Designing a minibinder against the Fe-S cluster assembly protein IscA

The binder covers a surface of Sanguibacter IscA, an iron-binding protein, formed mainly by two stretches of beta strand, with neighbouring loops and part of a helix. One stretch mixes hydrophobic side chains with aspartates, and the other mixes them with small and polar ones. All structures and binding effects described here come from computation rather than measurement.

Target sequence: MRLDGPGVPGNTQETSMLTLTDNARQAVVDLATQAELPADGGLRIAAAEGTPGDFDLALVTEAKTEDEVIDLGSTHVFVEKVTSTVLSDLSLDAEPNGASTAFSLTPQQA

Starting sequence of the 89-residue binder: QAFEFRMSPGSTVFVDPGLALVMSPDGSEFEAYVNDDKNSLTATLDGNTVTITRKKDASDEEVKKLVEIVKEAIKHAPDPDKYTIIVKD

Here is the predicted structure of the unmutated complex.
């Protein structure tokens, strides 16, 4: 008996990962290029130690073992495995901000 | 090993590789991150004044980048016209 929970069997296994908007995908690609990350690198997101509800974001050169990986082609978004469930309720969005890029994490709550 | 910064859901982080500014949703709090972990620059709000404080390790180029990021970030705040930006050594 796995996770068929009572109620709605239609969504048996969600892609329970952080949602990235199209703008966020492009922004991460651009940021990795500007930061000169290697092709195996990307943006890593993990739960902030000691600050419940906050997240640490980092530009990294490779995934950590067991990270969940969102492949963007030329780069990646890495999600700390223990944080993946919490991030599945959030969406990463981005937009240009002059020479910088504005990123936001927003709840997907109704 | 790499450039790291921290944010809350609802906040916005403005990133230009090696430098980040986190702004709260209502524009009442700012936090700057520099890719050396030395707090060589800080950004704080006191009243309506965003104060960028330079430590001795920050270069003029880094200060100029953070000033520009703040100028663009406040355009995303609910009342962008209220802010004054200053730099202190």
């Amino acid at each position: 008996m796995r996770l068929d929970g009572p109620g709605v069997p239609g969504n048996t296994q969600e892609t329970s990962m952080l949602t990235l908007t199209d703008n966020a995908r492009q922004a991460v690609v651009d940021l990795a290029t500007q930061a000169e990350l290697p092709a195996d690198g990307g943006l890593r997101i993990a739960a902030a130690e000691g600050t419940p509800g906050d997240f640490d974001l980092a530009l990294v050169t490779e995934a950590k073992t067991e990270d969940e990986v969102i492949d963007l082609g030329s780069t990646h978004v890495f999600v700390e495995k223990v944080t993946s469930t919490v991030l599945s309720d959030l969406s990463l969005d981005a937009e240009p901000n002059g020479a910088s890029t504005a990123f936001s994490l927003t709840p997907q709550q109704a | 090993q790499a450039f790291e910064f921290r944010m809350s859901p609802g906040s916005t982080v403005f990133v230009d590789p090696g430098l980040a500014l986190v702004m709260s949703p209502d524009g009442s709090e700012f936090e700057a991150y520099v890719n050396d972990d030395k707090n060589s620059l800080t950004a704080t709000l006191d009243g309506n004044t965003v104060t960028i404080t330079r430590k001795k390790d920050a270069s003029d180029e880094e200060v100029k980048k953070l000033v520009e990021i703040v100028k663009e970030a406040i355009k995303h705040a609910p009342d962008p016209d209220k802010y004054t930006i200053i730099v202190k050594d």

The binder's first strand, Phe3 to Met7, makes backbone hydrogen bonds with target Leu59, Leu57 and Phe55. After a short turn, its second strand, Gly10 to Asp16, pairs with target Leu105, Phe103 and Thr101. A binder helix adds His76, beside target Glu95 and Asn97. Each candidate is made from the working design, the best so far, and compared with it.

The predicted binding verdict on M7L/P9N in the binder is much worsened. Met7 lies against target Leu57, Ser104 and Leu105, and Pro9 against Phe55. The candidate cannot be placed reliably on the target, so its contacts are unknown. Branched leucine may fit poorly where flexible methionine does, or the turn may need proline's rigidity.

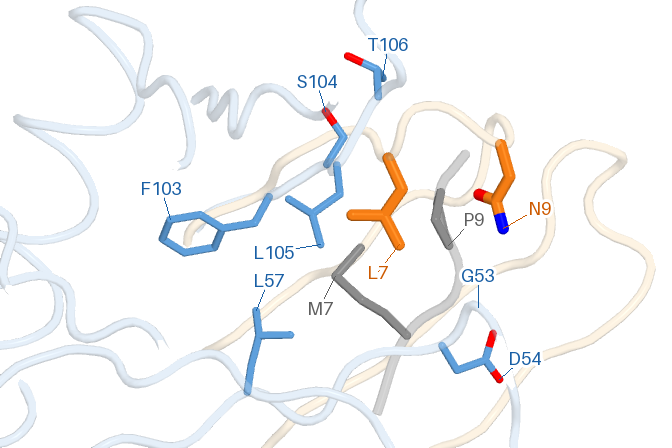
M7L/P9N laid onto the earlier design's pose near target Leu57, Ser104 and Leu105, with old side chains gray, new ones orange and target residues blue. Dashes in these pictures mark polar contacts in a single prediction; the text counts only contacts that most of the models share.

V13A, when compared with the working design, produces tighter predicted binding. Valine in the second strand both touches target Phe103 and hydrogen-bonds to its backbone, while alanine keeps only the hydrogen bond. Losing a contact can evidently help, perhaps because a smaller side chain lets the strands settle together. Ala13 joins the working design.

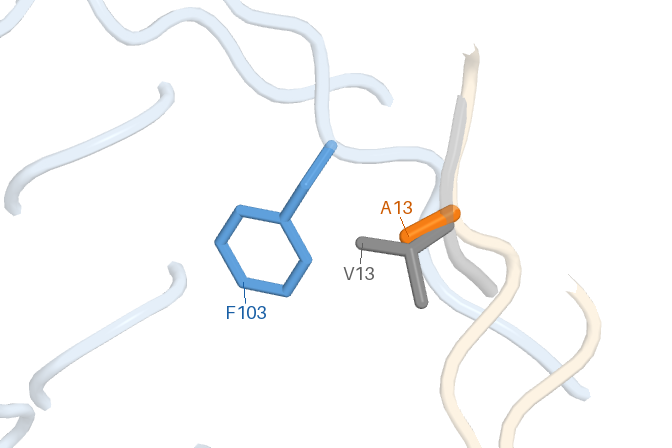
V13A beside target Phe103.

Where S8Q/F14R is made, the binder's predicted affinity slips. Ser8 in the turn hydrogen-bonds to target Asp54, but the longer glutamine only grazes Gly53 and Asp54. Arg14 still meets target Ala102, as phenylalanine does, while binder Thr12 loses its contact there. Either the missing hydrogen bond or the exchange of a ring for a charged chain could be responsible.

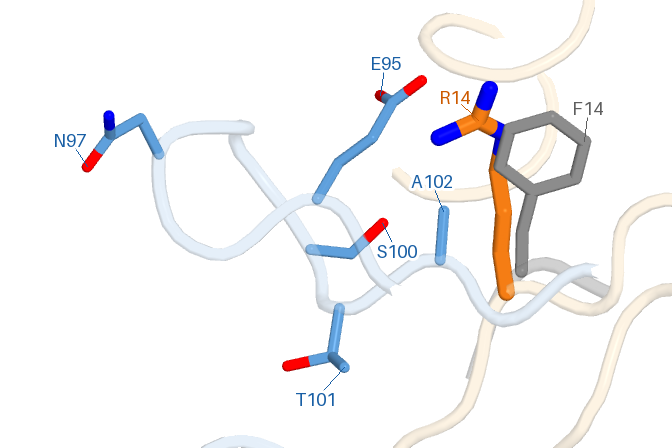
F14R near target Asn97 and Ala102.

For Q1S/E4M, the computed verdict is improved binding. Neither residue at position 1 holds a steady contact. Glu4, in the first strand, rests against target Asp56 and Ala58, putting two negative charges close together. Methionine keeps those contacts without the charge. Relief of repulsion is the likely explanation, though the substitutions are not tested apart. Both are carried forward.

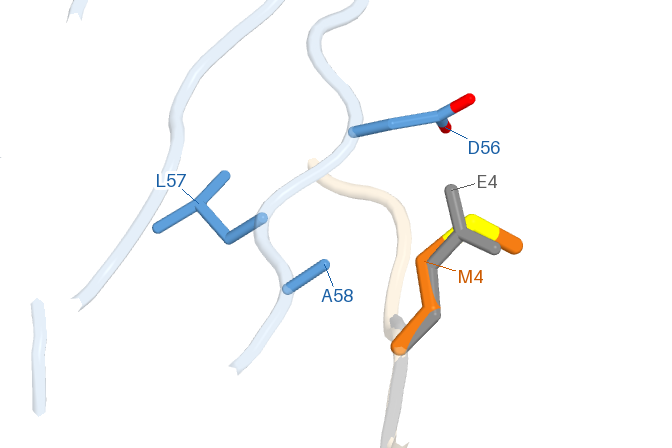
E4M beside target Asp56 and Ala58.

Against this new working design, P9E/F14L gives looser predicted binding. Glu9 leaves proline's place on target Phe55 for Leu90 and Pro107, nonpolar company for a carboxylate. Leu14 keeps target Ala102 but loses Asn97. The effects spread: binder Ser8 touches Asp54 without its hydrogen bond, Phe3 loses side-chain contact with Leu59, and Thr12 leaves Ala102. Either substitution could be unsettling the strands.

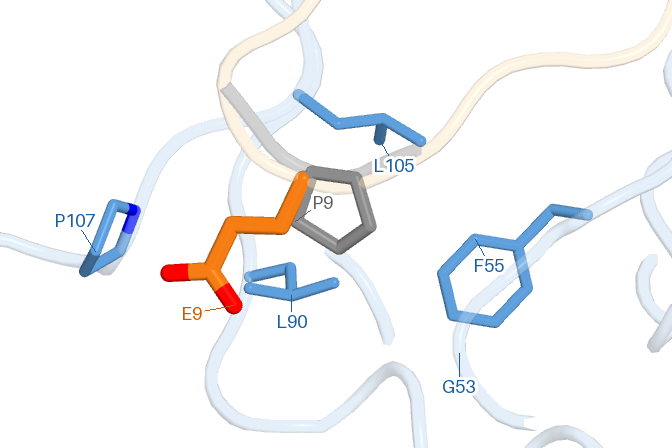
P9E near target Phe55, Leu90 and Pro107.

With E72R, modelled affinity falls. Glu72, on the binder's helix, only brushes target Asn97, whereas arginine forms a hydrogen bond to Ser100. The contacts do not explain the loss, a reminder that a new hydrogen bond need not be a net gain.

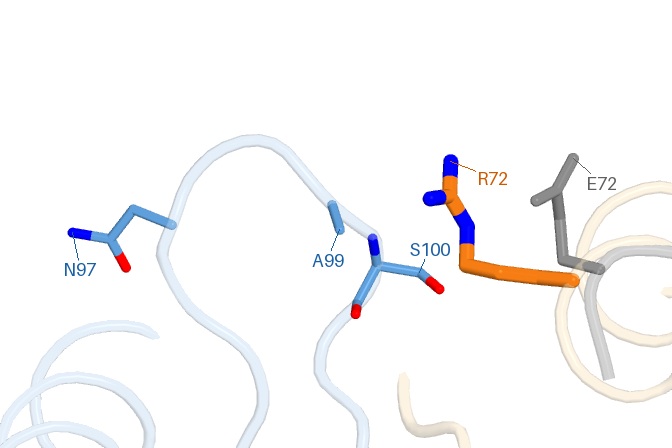
E72R near target Asn97 and Ser100.

The predicted verdict on R6S/V15E is far weaker binding. Arg6 lies along target Ala48 and Asp54, hydrogen-bonds to Thr51 and forms a salt bridge with Asp56. Short, neutral serine manages only a hydrogen bond to Asp56. Glu15 keeps valine's backbone bond to target Thr101 and its contact with Phe103, but loses Leu31, and binder Phe3 loses side-chain contact with Leu59. Removing a well-matched charge and putting another on a hydrophobic patch could both be costly.

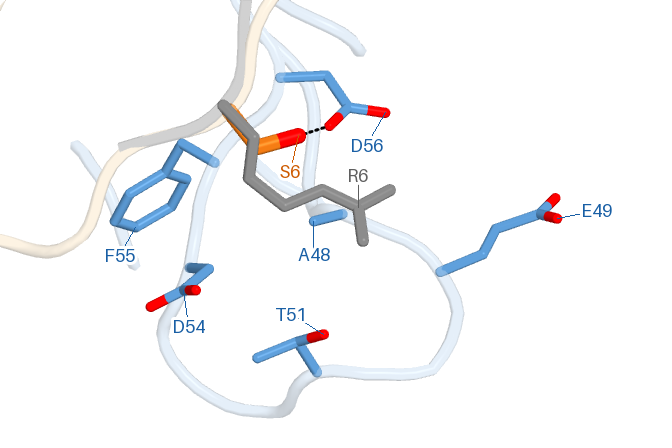
R6S near target Ala48, Thr51, Asp54 and Asp56.

F14Y, set beside the working design, produces equivalent predicted binding. Tyrosine covers target Asn97 and Ala102 just as phenylalanine does. The ring seems to do the work, and the hydroxyl adds nothing evident, so Phe14 stays.

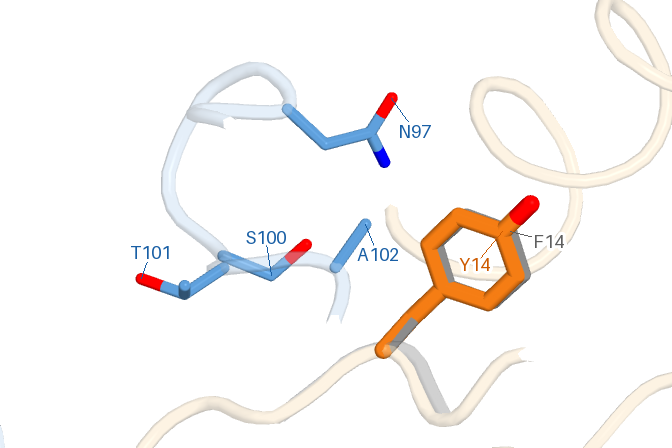
F14Y against target Asn97 and Ala102.

Where R6M/A13F is made, computed affinity drops sharply. No dependable arrangement of the complex emerges. Methionine cannot reproduce arginine's salt bridge with target Asp56 or its hydrogen bond to Thr51, and phenylalanine brings a large ring to the spot beside Phe103 where shrinking the side chain helps. Either might be enough to disrupt the pairing.

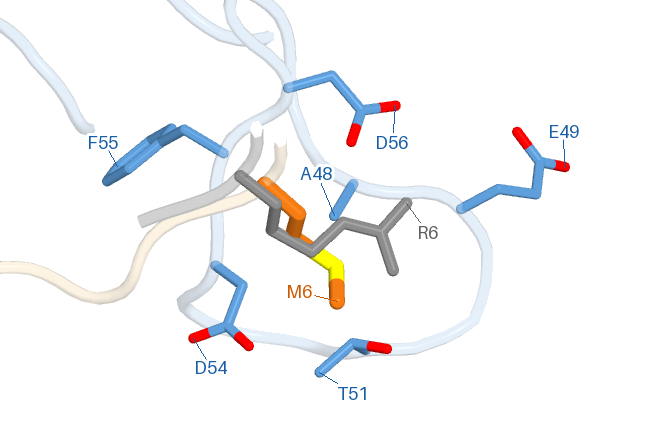
R6M with target Thr51, Asp54 and Asp56.

The verdict on F5E/A73D is that predicted binding is greatly worsened. Phe5 hydrogen-bonds to the backbone of target Leu57 and leans on that residue, while Ala73, on the helix, scarcely reaches Asn97. Here too the binder's placement is uncertain. A carboxylate is a poor partner for leucine, which makes F5E a natural suspect, but aspartate might also destabilize the helix.

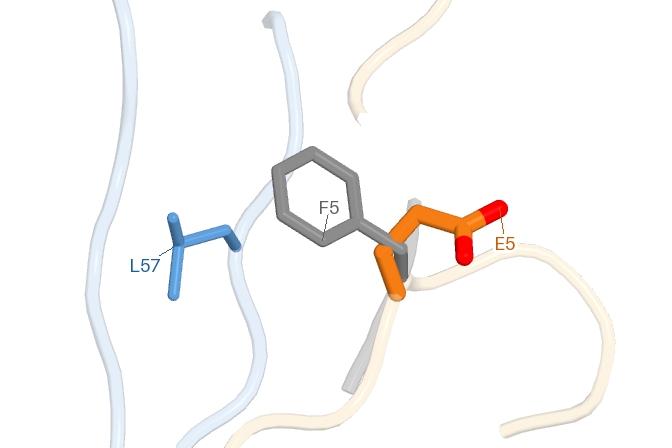
F5E beside target Leu57.

M4N/H76T yields about the same predicted binding as the working design. Asparagine gives up methionine's contacts with target Asp56 and Ala58 and only skims Leu57 and Ala58. Thr76 loses histidine's hydrogen bond to Asn97, while binder Glu72 gains contact with Gly98. This suggests that being uncharged matters more at position 4 than being hydrophobic. Neither substitution is kept.

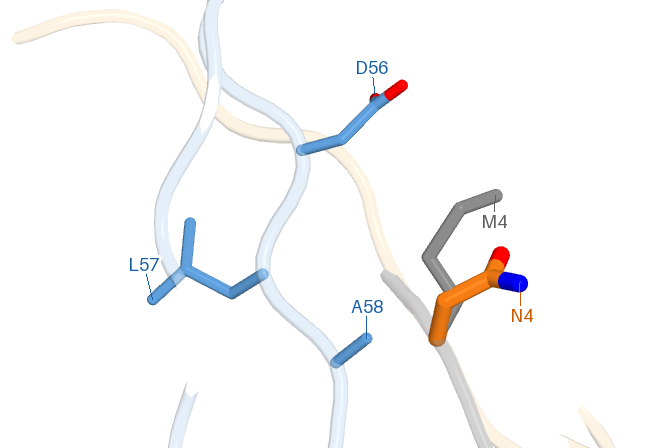
M4N near target Asp56, Leu57 and Ala58.

When V15F is introduced, expected affinity declines. Phenylalanine keeps valine's contacts with target Leu31 and Phe103 and the backbone bond to Thr101, and also reaches Leu59. Binder Phe3, however, loses its side-chain contact with Leu59. The larger ring may be crowding a neighbour out rather than filling empty space.

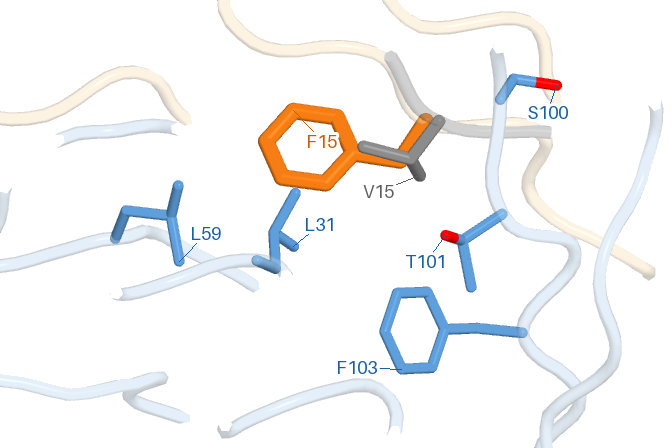
V15F among target Leu31, Leu59 and Phe103.

For E72D, the modelled verdict is steady binding. The shorter acid hydrogen-bonds to the backbone of target Ala99, where glutamate merely brushes Asn97. As with arginine, an extra hydrogen bond from this helix position brings no gain, and Glu72 stays.

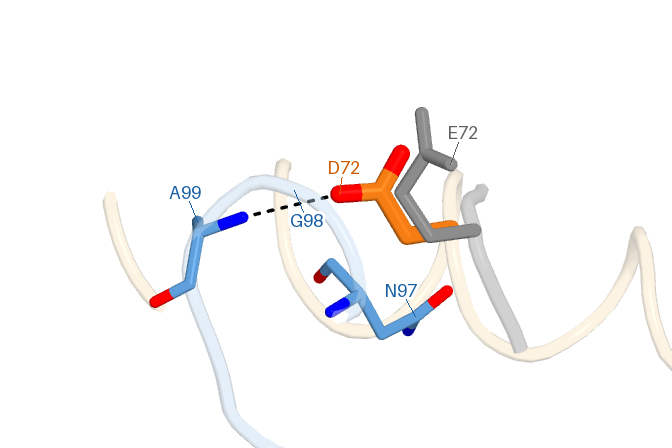
E72D near target Asn97, Gly98 and Ala99.

R6K/E72P, compared with the working design, produces weaker predicted binding. Lysine preserves arginine's contacts with target Ala48, Asp54 and Thr51, but not the salt bridge to Asp56. Pro72 rests on target Asn97, binder His76 gains contact with Glu95, and Phe3 loses side-chain contact with Leu59. Positive charge alone may not replace arginine's reach and shape, although proline, which tends to disrupt helices, could equally be the cause.

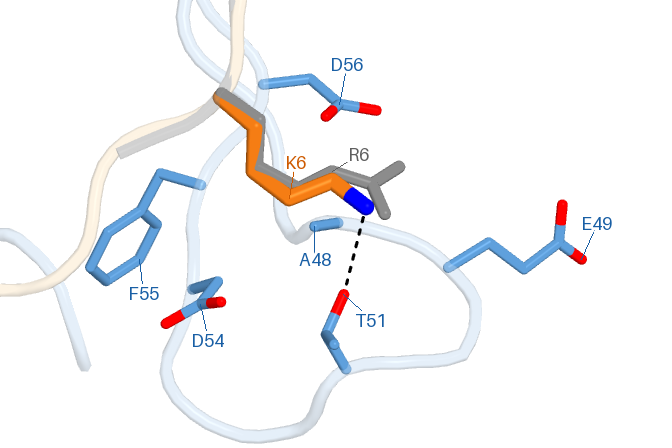
R6K near target Ala48, Thr51, Asp54 and Asp56.

Where P17K/T44K is made, predicted affinity climbs. Pro17, just past the second strand, sits against Leu31 and Gln34 of the target's helix. Lysine only grazes Gln34, and binder Val15 loses Leu31 too. Position 44, on a different binder strand, has no steady target contact before or after. The contacts do not account for the gain, which might reflect added positive charge facing an acidic target or a change within the binder. Both lysines enter the working design.

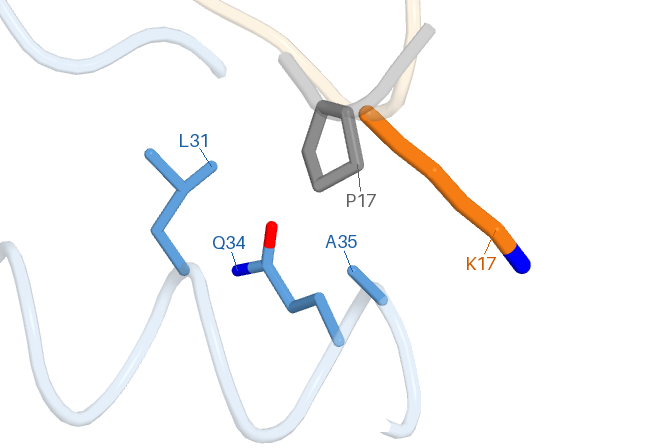
P17K near target Leu31 and Gln34.

The computed binding verdict on H76K is no real change. Histidine's hydrogen bond to target Asn97 gives way to a simple contact there and a salt bridge with Glu95. Binder Glu72 also gains a backbone hydrogen bond to Asn97 and touches Gly98. Exposed salt bridges compete with water, which may be why this one adds little. His76 stays.

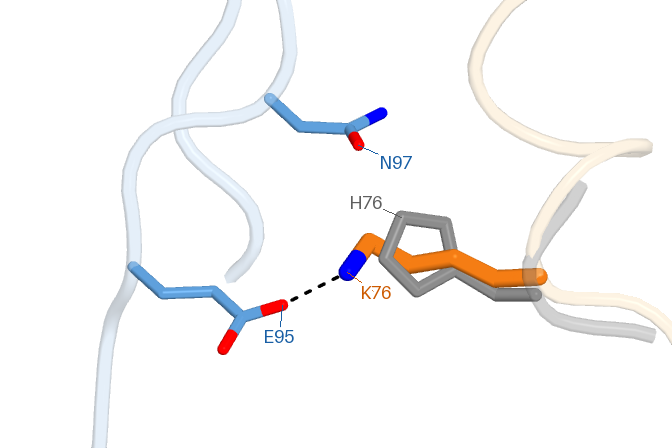
H76K beside target Glu95 and Asn97.

Relative to the working design, A2L/A13L gives looser predicted binding. Ala2 hardly reaches target Leu59, while Leu2 hydrogen-bonds to its backbone and touches Leu37. Leu13 keeps the backbone bond to target Phe103 and restores side-chain contact with it. Binder Asp16 gains Ala99, but Met7 loses Ser104. Bulk at position 13 is a plausible cause, consistent with the valine and phenylalanine results, though A2L cannot be excluded.

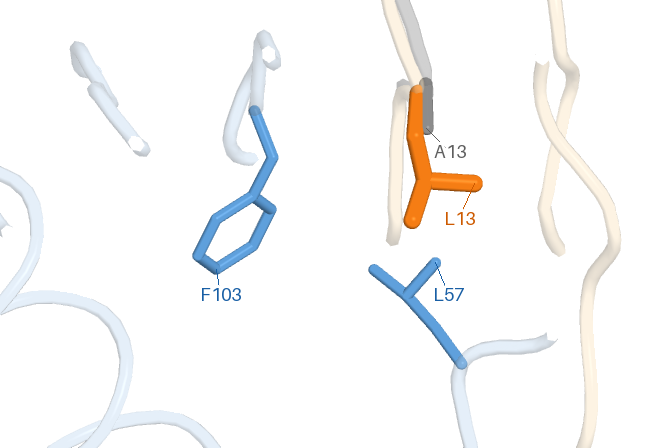
A13L near target Leu57 and Phe103.

With L45V/H76K, predicted affinity is preserved. Neither leucine nor valine at binder position 45 has a steady target contact. Lys76 again replaces the hydrogen bond to target Asn97 with a looser touch and a salt bridge to Glu95. The result matches H76K alone, so L45V appears neutral, and neither is adopted.

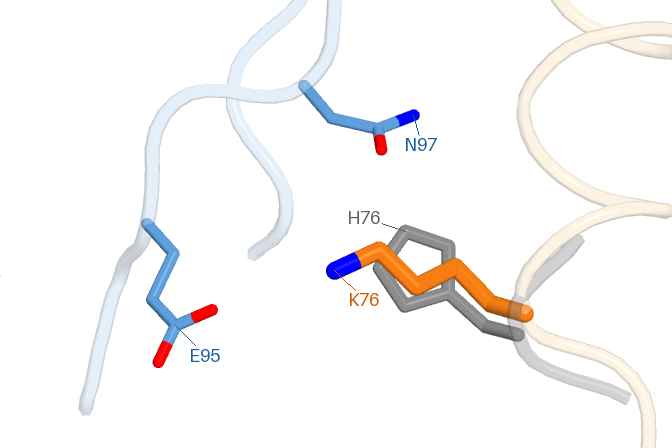
H76K, from L45V/H76K, with target Glu95 and Asn97.

The best design overall carries Q1S/E4M/V13A/P17K/T44K. It is predicted to bind far better than the start, and its modelled interface is well defined.

Final binder sequence: SAFMFRMSPGSTAFVDKGLALVMSPDGSEFEAYVNDDKNSLTAKLDGNTVTITRKKDASDEEVKKLVEIVKEAIKHAPDPDKYTIIVKD

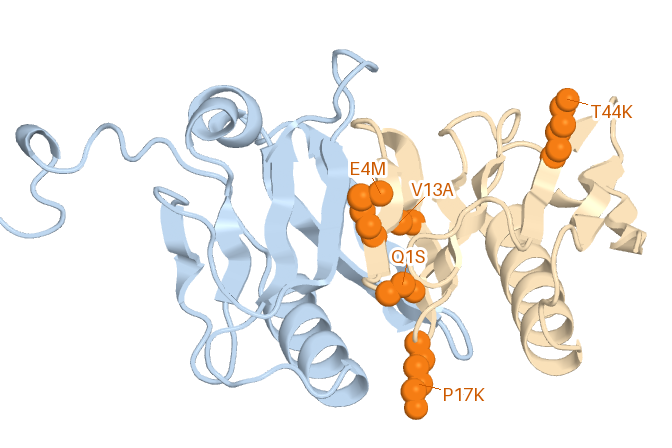
The final complex, with the target pale blue, the binder pale orange and side chains that differ from the start shown as orange spheres.

The predictions favor a binder that pairs its backbone with both target strands, through positions 3, 5 and 7 on one side and 10, 13 and 15 on the other. Hydrophobic side chains go with this pairing: Phe3 on target Leu59, Phe5 on Leu57, and Met7 against Leu57, Ser104 and Leu105, with Pro9 in the turn against Phe55 and Leu90. Target Asp56 seems best served by arginine at binder position 6 and an uncharged residue at 4. Much of this rests on paired substitutions, so individual contributions remain inferences.

Single substitutions give clearer support to alanine at binder position 13, compact valine over phenylalanine at 15, and either phenylalanine or tyrosine at 14, across target Asn97 and Ala102. The lysines at 17 and 44 are favored as a pair, for reasons that remain unclear. The predictions argue against bulk beside target Phe103, acids near Asp56 or the hydrophobic patches, and arginine at binder position 72, and they show no reward for adding polar contacts from the helix.